# Substitutions in an antibody Fv against an ARC6 IMS domain-containing protein

The surface covered by this antibody Fv consisted mostly of β-strands, with charged, polar and hydrophobic side chains lying close together. It belonged to an ARC6 IMS domain-containing protein from Calotrichaceae, and the sequence may represent just one domain. All structures and binding outcomes here were computed, and none came from an assay.

Target: MKAASIIETAEHPTNDQLCTIARTYILEEHARVGDRIYYWDNWNISVGANSSASEPTLDNDTYSWATTLSCDITNIEVSERNDIEQEYLVTVAADITVGSGSNSNLSETENQEIEYEKHVFFCYIKSIQGDYLVTSVEE

Starting Fv: VH: EVQLVESGGGLIQPGGSLRLSCAASGFTFDRSMSSWVRQAPGKGLEWVSVILRLGTTYYADSVKGRFTISRDNSKNTLYLQMSSLRAEDTAVYYCARQKPLGLAYWGQGTMVTVSS VL: DIQMTQSPFTLSASVGDRVTITCRASQSVFAFLNWYQQKPGKAPKLLIYAVDKLQSGVPSRFSGSESGTDFTLTISSLQPEDFATYYCQQTYTTPYTFGQGTKVEIK

Predicted structure:
């Protein structure tokens, strides 16, 4: 009887809890506001790819960059619930501002263009060892 | 190569039943959002039904209770089971897959004609 | 249900014209607004998703924008292959309603 009042606590996550989990993940882990990503037109031998989170060290490379300047979540809702399988989908609409530039034009460090983008993210949330975690994000 | 191919259309009498199939290649229906959309001859597009990423289904009021959307992941096939068909159900039926947010992939359509 | 009202229903234009088609939602649909092109006897083709995102393979003369619940598809310089019927669609909440369509015809 001593735990009876605690039993009224939901065994399944509420929509508010799910939205909080997704919001935190999108803002802190997925959007990565302030992080700059570098891009090359061709495969870059030094990096082994055509993009990198690390600033290029080679002076002769021509590259561009993009930085997420802001991410404003405009709508967030639980779009599907499966309490039996403990699997949930949260849909997140966001207005994202991106700054970009290129080292071929002017300063290598300043954003040369600001773009305003609308995005929708689909956050899958699953129970893993008693915790509800975002396991993937689709855009 | 994503491809969607509908089949199962034809001529049927009012009150009859018909099952439409949509076979997919280049992606799986599991964990994907897929719709049936229809278009009566000379008319606009009408959304019919959707199966959401986790399996939740929704229907237009005009078909609710008569049509059932489903998918068979082992055959990678989407279905529309239609029953109690009416003349106003006469249309080309398209299956379509949402990616990322719009219906980016469409089949060629299959014609369903409901007439006495 | 969210009603999607397109205007105009029919539009006559010449090659090279700037064409603007509007779609009004009866309530907010946030970023869940798509545009399709359909030619006679063919399946619809996605042009724009999420208000302003160009689908892969769609020419850059197509663009989308919004102001509140009003959405706009713009063709900056109409080409012969752009004579078709255009539909908007909201996918925020079921039923995922389409607009009535706008037929773009040769002037």
């Amino acid at each position: 009887m001593k735990a009876a009042s605690i039993i009224e606590t939901a065994e399944h996550p509420t929509n508010d809890q799910l939205c909080t989990i997704a919001r935190t993940y999108i803002l802190e882990e997925h959007a990565r506001v302030g992080d700059r990503i570098y891009y090359w037109d061709n495969w870059n031998i030094s990096v082994g790819a055509n993009s990198s989170a690390s600033e290029p060290t080679l002076d002769n490379d021509t590259y561009s960059w993009a930085t997420t300047l802001s991410c404003d979540i405009t709508n967030i809702e639980v779009s599907e619930r499966n309490d039996i399988e403990q699997e949930y989908l949260v849909t997140v609409a966001a207005d994202i501002t991106v700054g970009s530039g290129s080292n071929s034009n002017l300063s290598e460090t300043e954003n040369q263009e600001i773009e305003y983008e609308k995005h929708v993210f689909f956050c899958y949330i699953k129970s893993i060892q008693g915790d509800y975690l975002v396991t993937s994000v689709e855009e | 190569e994503v491809q969607l191919v509908e089949s199962g259309g034809g001529l049927i009498q009012p009150g009859g039943s018909l099952r439409l199939s949509c076979a997919a290649s280049g992606f799986t229906f599991d964990r994907s959002m897929s719709s049936w959309v229809r278009q009566a001859p000379g008319k606009g597009l009408e959304w019919v039904s959707v199966i959401l990423r986790l399996g939740t289904t929704y229907y237009a009021d005009s078909v609710k209770g008569r049509f059932t959307i489903s998918r068979d992941n082992s055959k990678n096939t989407l279905y529309l089971q239609m029953s109690s068909l009416r003349a106003e159900d006469t249309a080309v039926y398209y299956c379509a897959r949402q990616k990322p947010l719009g219906l980016a992939y469409w089949g060629q359509g299959t014609m369903v004609t409901v007439s006495s | 249900d969210i009603q999607m009202t397109q205007s105009p229903f029919t539009l006559s234009a010449s090659v090279g014209d700037r064409v603007t088609i509007t779609c009004r939602a009866s309530q907010s649909v946030f970023a869940f607004l798509n545009w399709y092109q359909q030619k006679p006897g063919k399946a619809p083709k996605l042009l724009i998703y999420a208000v302003d995102k160009l689908q892969s393979g769609v020419p850059s003369r197509f663009s989308g924008s919004e102001s509140g619940t009003d959405f706009t598809l713009t063709i900056s310089s109409l080409q012969p292959e752009d004579f078709a019927t255009y539909y908007c669609q909201q996918t925020y909440t079921t039923p995922y309603t389409f607009g009535q369509g706008t037929k773009v015809e040769i002037k």

H: and L: mark the antibody's heavy and light chains, numbered sequentially, while unprefixed residues belong to the target. Each mutant was built from and compared with the best design so far, and its substitutions were kept only if predicted binding improved.

## 1. H:p.Thr57Ile

H:Thr57 lay in CDR-H2, but its contacts were unknown because the starting Fv could not be placed reliably on the target. The substitution was expected to enhance affinity and was kept. H:Ile57 made no consistent target contact, so the interface offered no direct explanation.

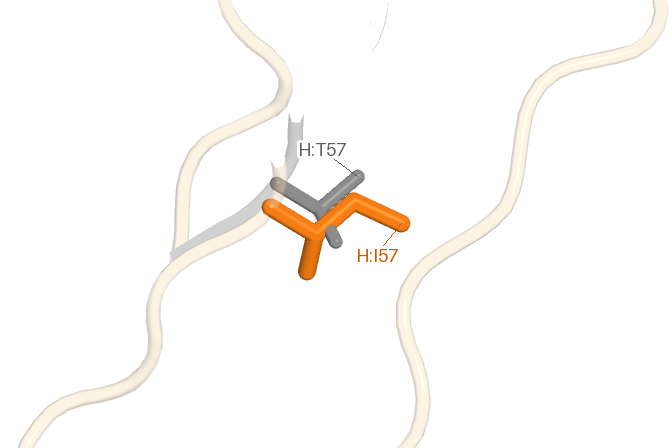
H:p.Thr57Ile is shown with the old side chain gray and the new one orange; target residues, blue in these close-ups, are too distant to appear. These views use one predicted model apiece and draw its polar contacts as dashes; the text follows the consensus of the predictions, so the two can differ.

## 2. L:p.Phe30Leu

In CDR-L1, L:Phe30 rested against Thr74 and Asn75. With leucine there, affinity was expected to fall sharply. No reliable binding mode emerged, perhaps because a flat ring covered these small polar residues better than a branched chain could.

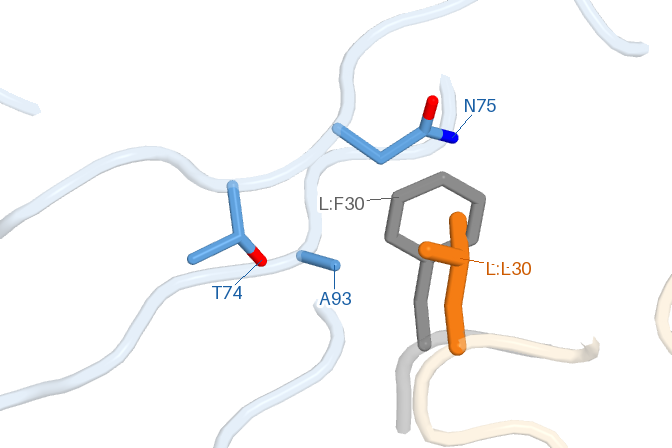
L:p.Phe30Leu is shown near Thr74, Asn75 and Ala93.

## 3. L:p.Phe32Val

L:Phe32, also in CDR-L1, packed against Thr91 and Val120. Valine was expected to reduce affinity greatly. The complex became uncertain, and the much shorter side chain probably could not reach this largely nonpolar patch.

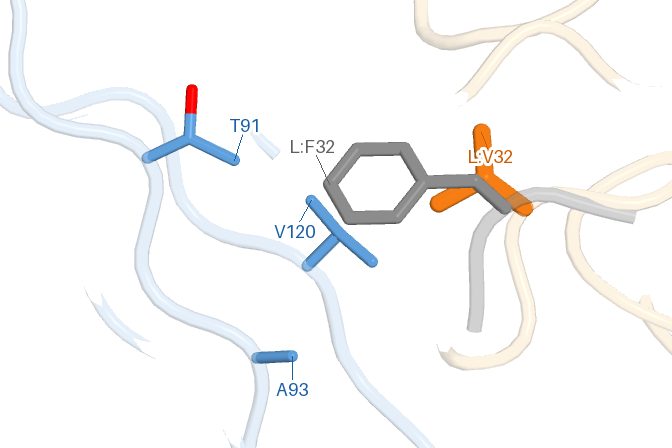
L:p.Phe32Val is shown with Thr91, Ala93 and Val120.

## 4. H:p.Arg31Tyr + H:p.Leu52Ile + L:p.Phe30Tyr + L:p.Phe32Tyr

H:Arg31 in CDR-H1 formed a salt bridge with Glu87, touched Tyr124 and lay near the like-charged Lys126. H:Leu52 in CDR-H2 contacted Glu80, while the two phenylalanines covered Thr74, Asn75, Thr91 and Val120.

A large reduction in affinity was expected. The Fv had no dependable placement, and the loss could not be assigned to any one substitution.

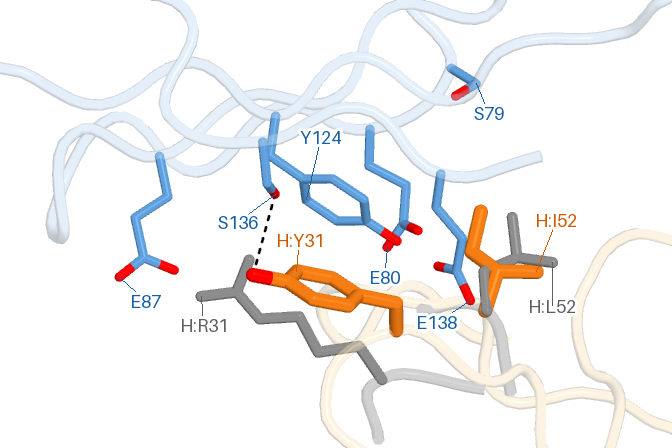
H:p.Arg31Tyr and H:p.Leu52Ile are shown near Glu80, Glu87 and Tyr124.

## 5. H:p.Leu52Pro + H:p.Pro100Tyr + H:p.Leu101Phe + L:p.Tyr92Asn

H:Leu52 touched Glu80. In CDR-H3, H:Pro100 met Glu139, and H:Leu101 covered Val120 and Phe122. L:Tyr92 in CDR-L3 both packed against Glu77 and hydrogen-bonded to it.

Together, the substitutions were expected to reduce affinity severely, and the binding mode was unresolved. Adding one proline and removing another may have reshaped two loops, although neither change was tested alone.

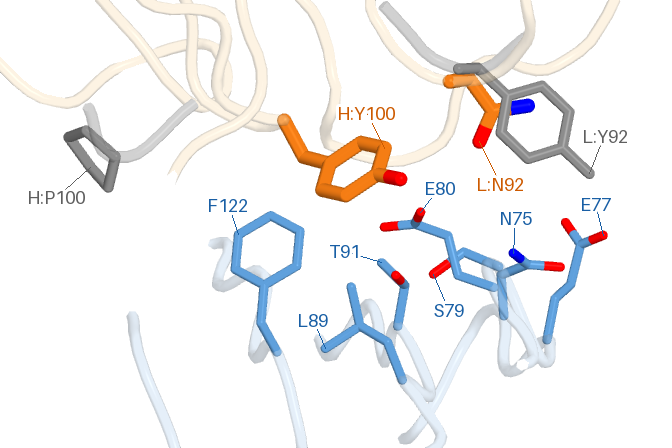
L:p.Tyr92Asn and H:p.Pro100Tyr are overlaid on the earlier complex, with Asn75, Glu77 and Phe122 among the residues drawn.

## 6. H:p.Leu54Tyr

H:Leu54 in CDR-H2 nestled among Glu80, Glu87, Tyr88, Leu89 and Tyr124, and its backbone hydrogen-bonded to Glu80. The tyrosine mutant was expected to lose much of its affinity. It could not be placed with confidence, possibly because the hydroxyl lacked room or a hydrogen-bonding partner.

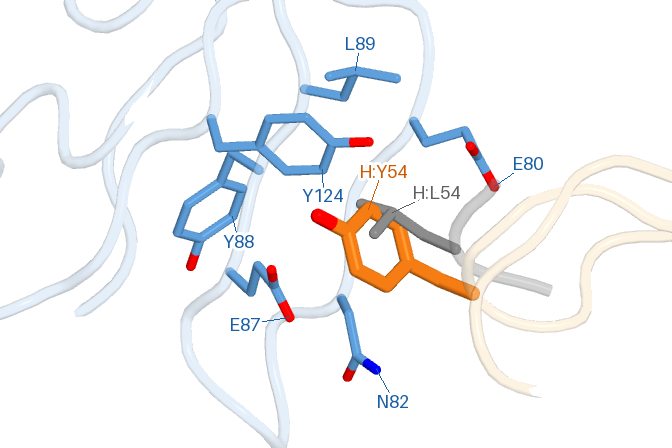
H:p.Leu54Tyr is overlaid on the earlier complex among Glu80, Asn82, Glu87, Tyr88, Leu89 and Tyr124.

## 7. L:p.Lys53Tyr

From CDR-L2, L:Lys53 hydrogen-bonded to the backbone of Lys118. Expected affinity dropped steeply with tyrosine, and no trustworthy complex remained. A rigid ring probably could not deliver a donor to that backbone as flexible lysine did.

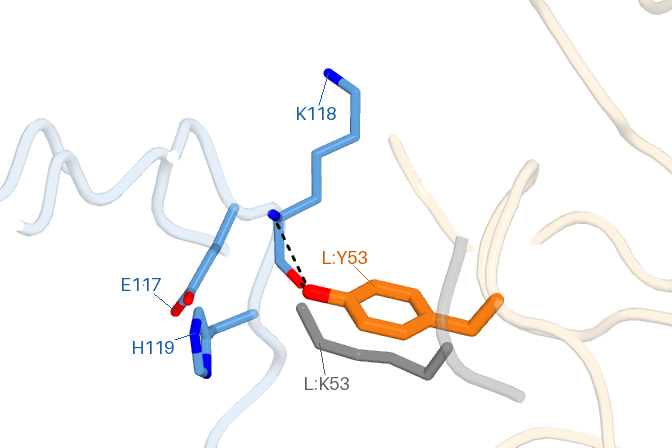
L:p.Lys53Tyr is shown beside Glu117, Lys118 and His119.

## 8. H:p.Arg31Gly + H:p.Gln98Leu + L:p.Asp52Tyr + L:p.Tyr92Leu

H:Arg31 paired with Glu87 and touched Tyr124, while L:Tyr92 bonded to Glu77. H:Gln98 in CDR-H3 only grazed Phe122, as L:Asp52 in CDR-L2 did Lys118. This combination was expected to leave affinity about unchanged and was not kept.

H:Gly31 and H:Leu98 had no lasting contacts, L:Leu92 merely brushed Asn75, and H:Pro100 left Glu139. However, L:Tyr52 packed against Lys118 and bonded to its backbone, L:Ala31 also reached Lys118, and H:Arg53 gained a hydrogen bond to Tyr124. Gains and losses may have cancelled.

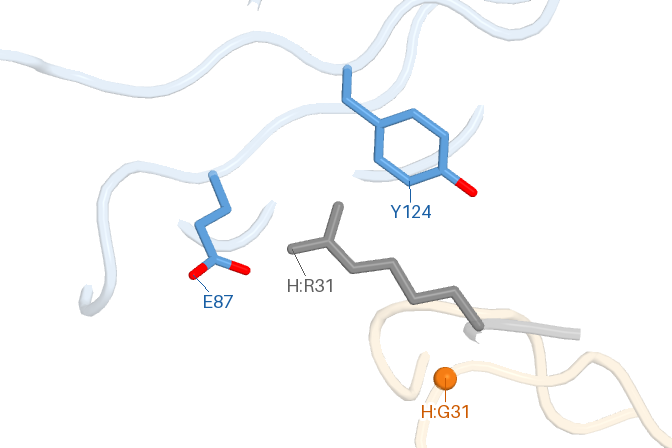
H:p.Arg31Gly is shown with Glu87 and Tyr124.

## 9. H:p.Thr56Val

H:Thr56 in CDR-H2 lay against Glu80 and hydrogen-bonded to it through both backbone and side chain. Valine was expected to reduce affinity markedly, and the model lost its defined binding mode. Since valine resembles threonine in shape, the missing hydroxyl was the likely cause.

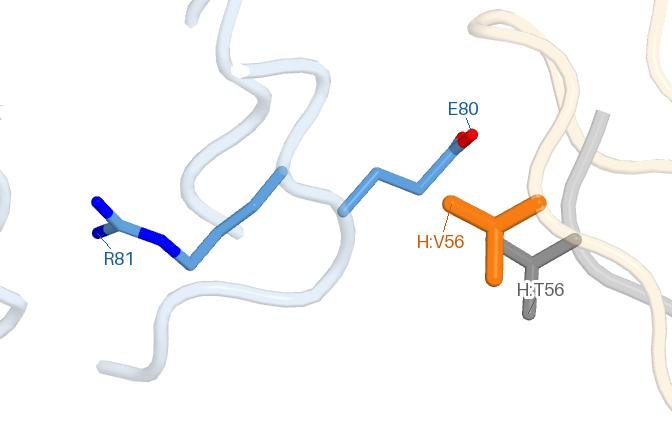
H:p.Thr56Val is shown beside Glu80 and Arg81.

## 10. H:p.Leu54Ile

An isomer replaced H:Leu54, which contacted Glu80, Glu87, Tyr88, Leu89 and Tyr124. Reduced affinity was expected, and the placement was uncertain. Branching closer to the backbone may have crowded the loop or filled the site less well.

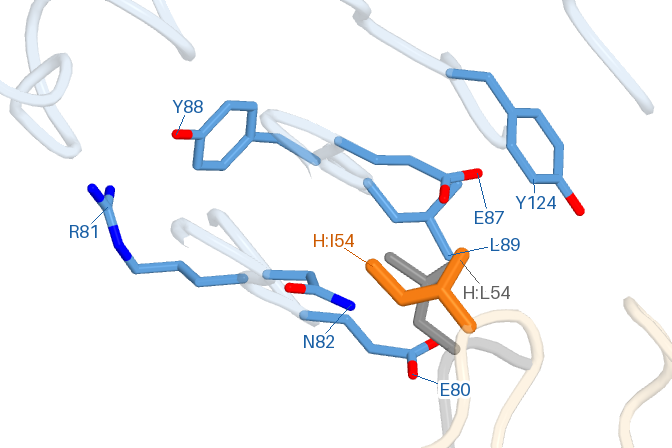
H:p.Leu54Ile is shown among Glu80, Glu87, Tyr88, Leu89 and Tyr124.

## 11. L:p.Val51Gly

L:Val51 in CDR-L2 leaned on Lys118. Removing its side chain was expected to reduce affinity. No convincing complex formed, plausibly because glycine offered no nonpolar surface to the lysine and loosened the loop.

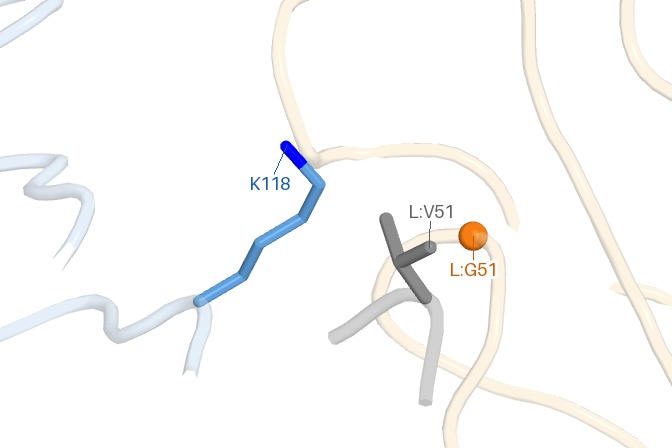
L:p.Val51Gly is shown next to Lys118.

## 12. H:p.Leu52Asn

H:Leu52, packed against Glu80, became a polar residue of similar size. The expected reduction in affinity was large, with no reliable placement. Leucine may have supported the loop around Glu80 through nonpolar packing that an amide could not supply.

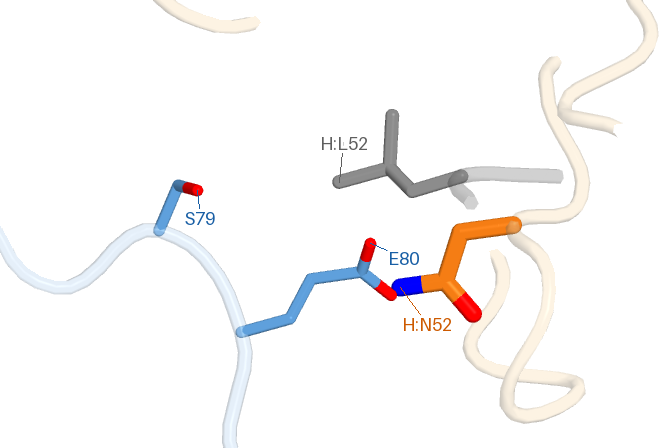
H:p.Leu52Asn is overlaid on the earlier complex near Ser79 and Glu80.

## 13. H:p.Asp30Glu + H:p.Leu101Met + L:p.Phe32Leu + L:p.Tyr92Phe

H:Asp30 in CDR-H1 had no persistent contact. H:Leu101 and L:Phe32 shared Val120 and touched Phe122 and Thr91 respectively, while L:Tyr92 bonded to Glu77.

These chemically conservative changes were expected to reduce affinity greatly. The interface could not be defined. Losing the L:Phe32 ring or the L:Tyr92 hydroxyl may have contributed, but their effects were not separated.

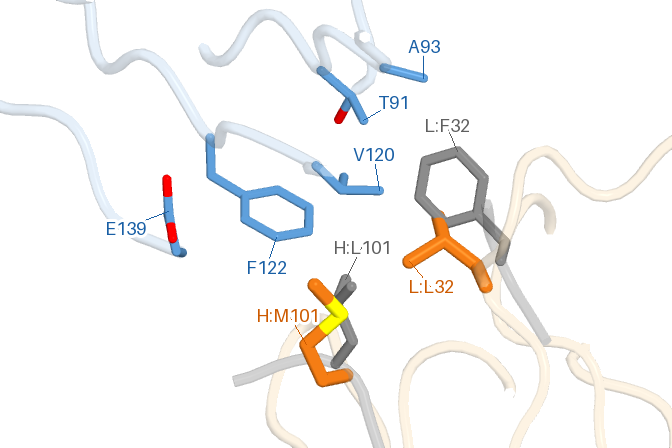
H:p.Leu101Met and L:p.Phe32Leu are shown near Thr91, Val120 and Phe122.

## 14. H:p.Pro100Ser

H:Pro100 rested on Glu139, the last residue of the target sequence. Serine was expected to enhance affinity, and this mutant became the best design so far. H:Ser100 hydrogen-bonded to the Glu139 backbone, which proline, lacking a donor, could not do. That gain apparently outweighed a lost salt bridge between H:Arg53 and Glu138.

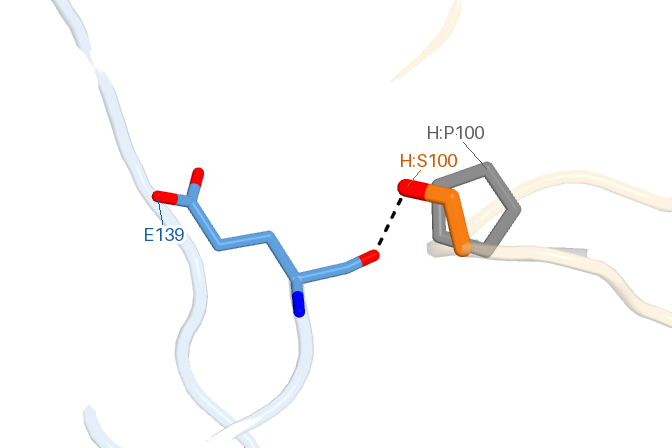
H:p.Pro100Ser is shown with Glu139.

## 15. H:p.Leu52Phe + H:p.Arg53Lys + L:p.Phe30Ile + L:p.Asp52Ala

H:Leu52 touched Glu80, and its CDR-H2 neighbor H:Arg53 made a backbone hydrogen bond to Glu80 while covering Leu89 and Phe122. L:Phe30 met Thr74 and Asn75, and L:Asp52 skimmed Tyr116 and Lys118. The set was expected to reduce affinity.

H:Phe52 and H:Lys53 retained the Glu80 contacts, but the lysine exchanged Leu89 and Phe122 for Tyr124 and a salt bridge with Glu138. L:Ile30 reached only Asn75, and L:Ala52 made no regular contact. L:Glu66 and L:Tyr92 also lost packing against Lys118 and Glu77 respectively. Thinner packing overall was a plausible cause.

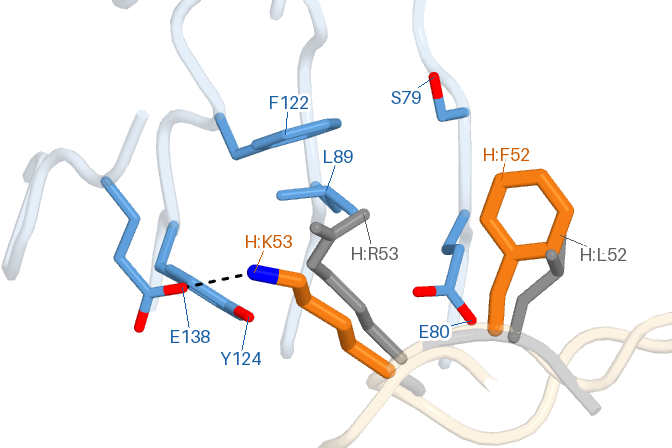
H:p.Arg53Lys and H:p.Leu52Phe are shown near Glu80, Leu89, Phe122, Tyr124 and Glu138.

## 16. H:p.Leu54Phe

H:Leu54 still sat among Glu80, Glu87, Tyr88, Leu89 and Tyr124. Enhanced affinity was expected with phenylalanine, which was carried forward.

H:Phe54 preserved every contact, including the backbone bond, and added Asn82. H:Arg53 now packed against and hydrogen-bonded to Tyr124, which H:Arg31 no longer touched. The ring probably filled the site more completely, and the contrast with tyrosine suggested that the hydroxyl had been the obstacle there.

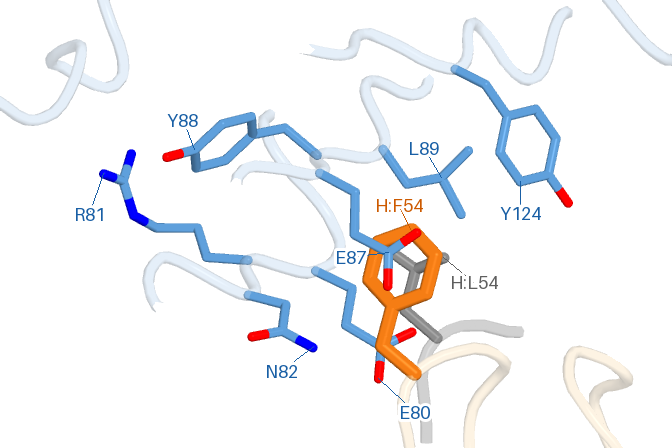
H:p.Leu54Phe is shown among Glu80, Asn82, Glu87, Tyr88, Leu89 and Tyr124.

## 17. H:p.Lys99Glu + H:p.Ser100His + L:p.Phe30Tyr + L:p.Tyr92Lys

H:Lys99 in CDR-H3 had no stable contact, and H:Ser100 bonded to the Glu139 backbone. L:Phe30 now touched only Asn75, while L:Tyr92 packed against and bonded to Glu77. The four substitutions were expected to enhance affinity, and all were kept.

H:His100 maintained the bond to Glu139 and added packing. L:Tyr30 covered Thr74 and Asn75, L:Lys92 formed a salt bridge with Glu77, and the unchanged L:Phe32 reached Ala93. H:Glu99 made no steady contact. Charge pairing and broader packing may both have helped, though no substitution could be credited alone.

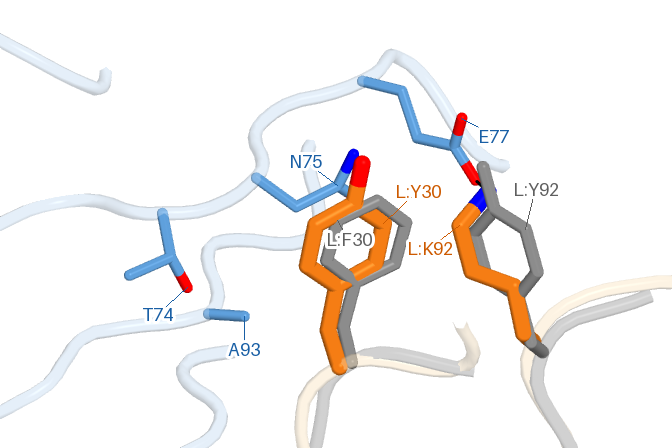
L:p.Phe30Tyr and L:p.Tyr92Lys are shown with Thr74, Asn75, Glu77 and Ala93.

## What the predictions favored

Mutant 17 was the best design overall, carrying H:p.Thr57Ile + H:p.Leu54Phe + H:p.Lys99Glu + H:p.Ser100His + L:p.Phe30Tyr + L:p.Tyr92Lys. Its predicted binding was far better than that of the starting Fv, although the modelled interface was only moderately certain.

Final Fv: VH: EVQLVESGGGLIQPGGSLRLSCAASGFTFDRSMSSWVRQAPGKGLEWVSVILRFGTIYYADSVKGRFTISRDNSKNTLYLQMSSLRAEDTAVYYCARQEHLGLAYWGQGTMVTVSS VL: DIQMTQSPFTLSASVGDRVTITCRASQSVYAFLNWYQQKPGKAPKLLIYAVDKLQSGVPSRFSGSESGTDFTLTISSLQPEDFATYYCQQTKTTPYTFGQGTKVEIK

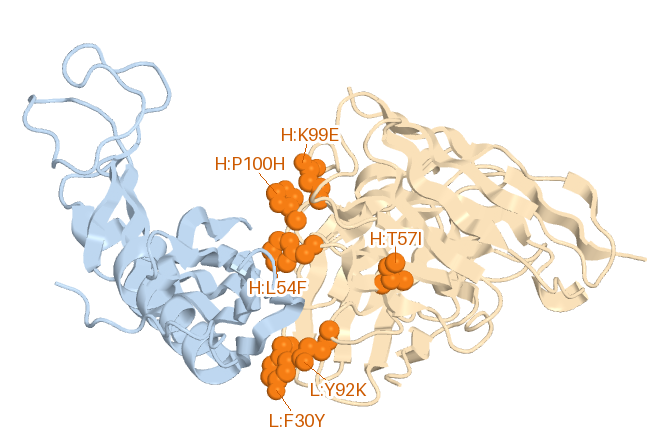
The final complex is shown with the target pale blue, the Fv pale orange and the side chains that differ from the start as orange spheres.

The predictions favored a CDR-H2 that held Glu80 through backbone hydrogen bonds from H:Arg53 to H:Thr56, supported by the threonine hydroxyl and nonpolar H:Leu52. Phenylalanine best suited H:54, beside Tyr88, Leu89 and Tyr124. The patch around Val120 took hydrophobic H:Leu101 and L:Phe32, while Thr74 and Asn75 favored an aromatic ring at L:30.

Elsewhere, the models favored a hydrogen-bond donor at H:100 for the Glu139 backbone, and L:Val51 and L:Lys53 at Lys118, which also paired with framework L:Glu66. H:Arg31 and L:Lys92 supplied positive charges to Glu87 and Glu77, though neither was shown to be essential.

The changes to avoid, by these predictions, were tyrosine or isoleucine at H:54, asparagine at H:52, loss of the H:Thr56 hydroxyl, smaller aliphatic residues in place of the CDR-L1 rings, glycine at L:51 and tyrosine at L:53.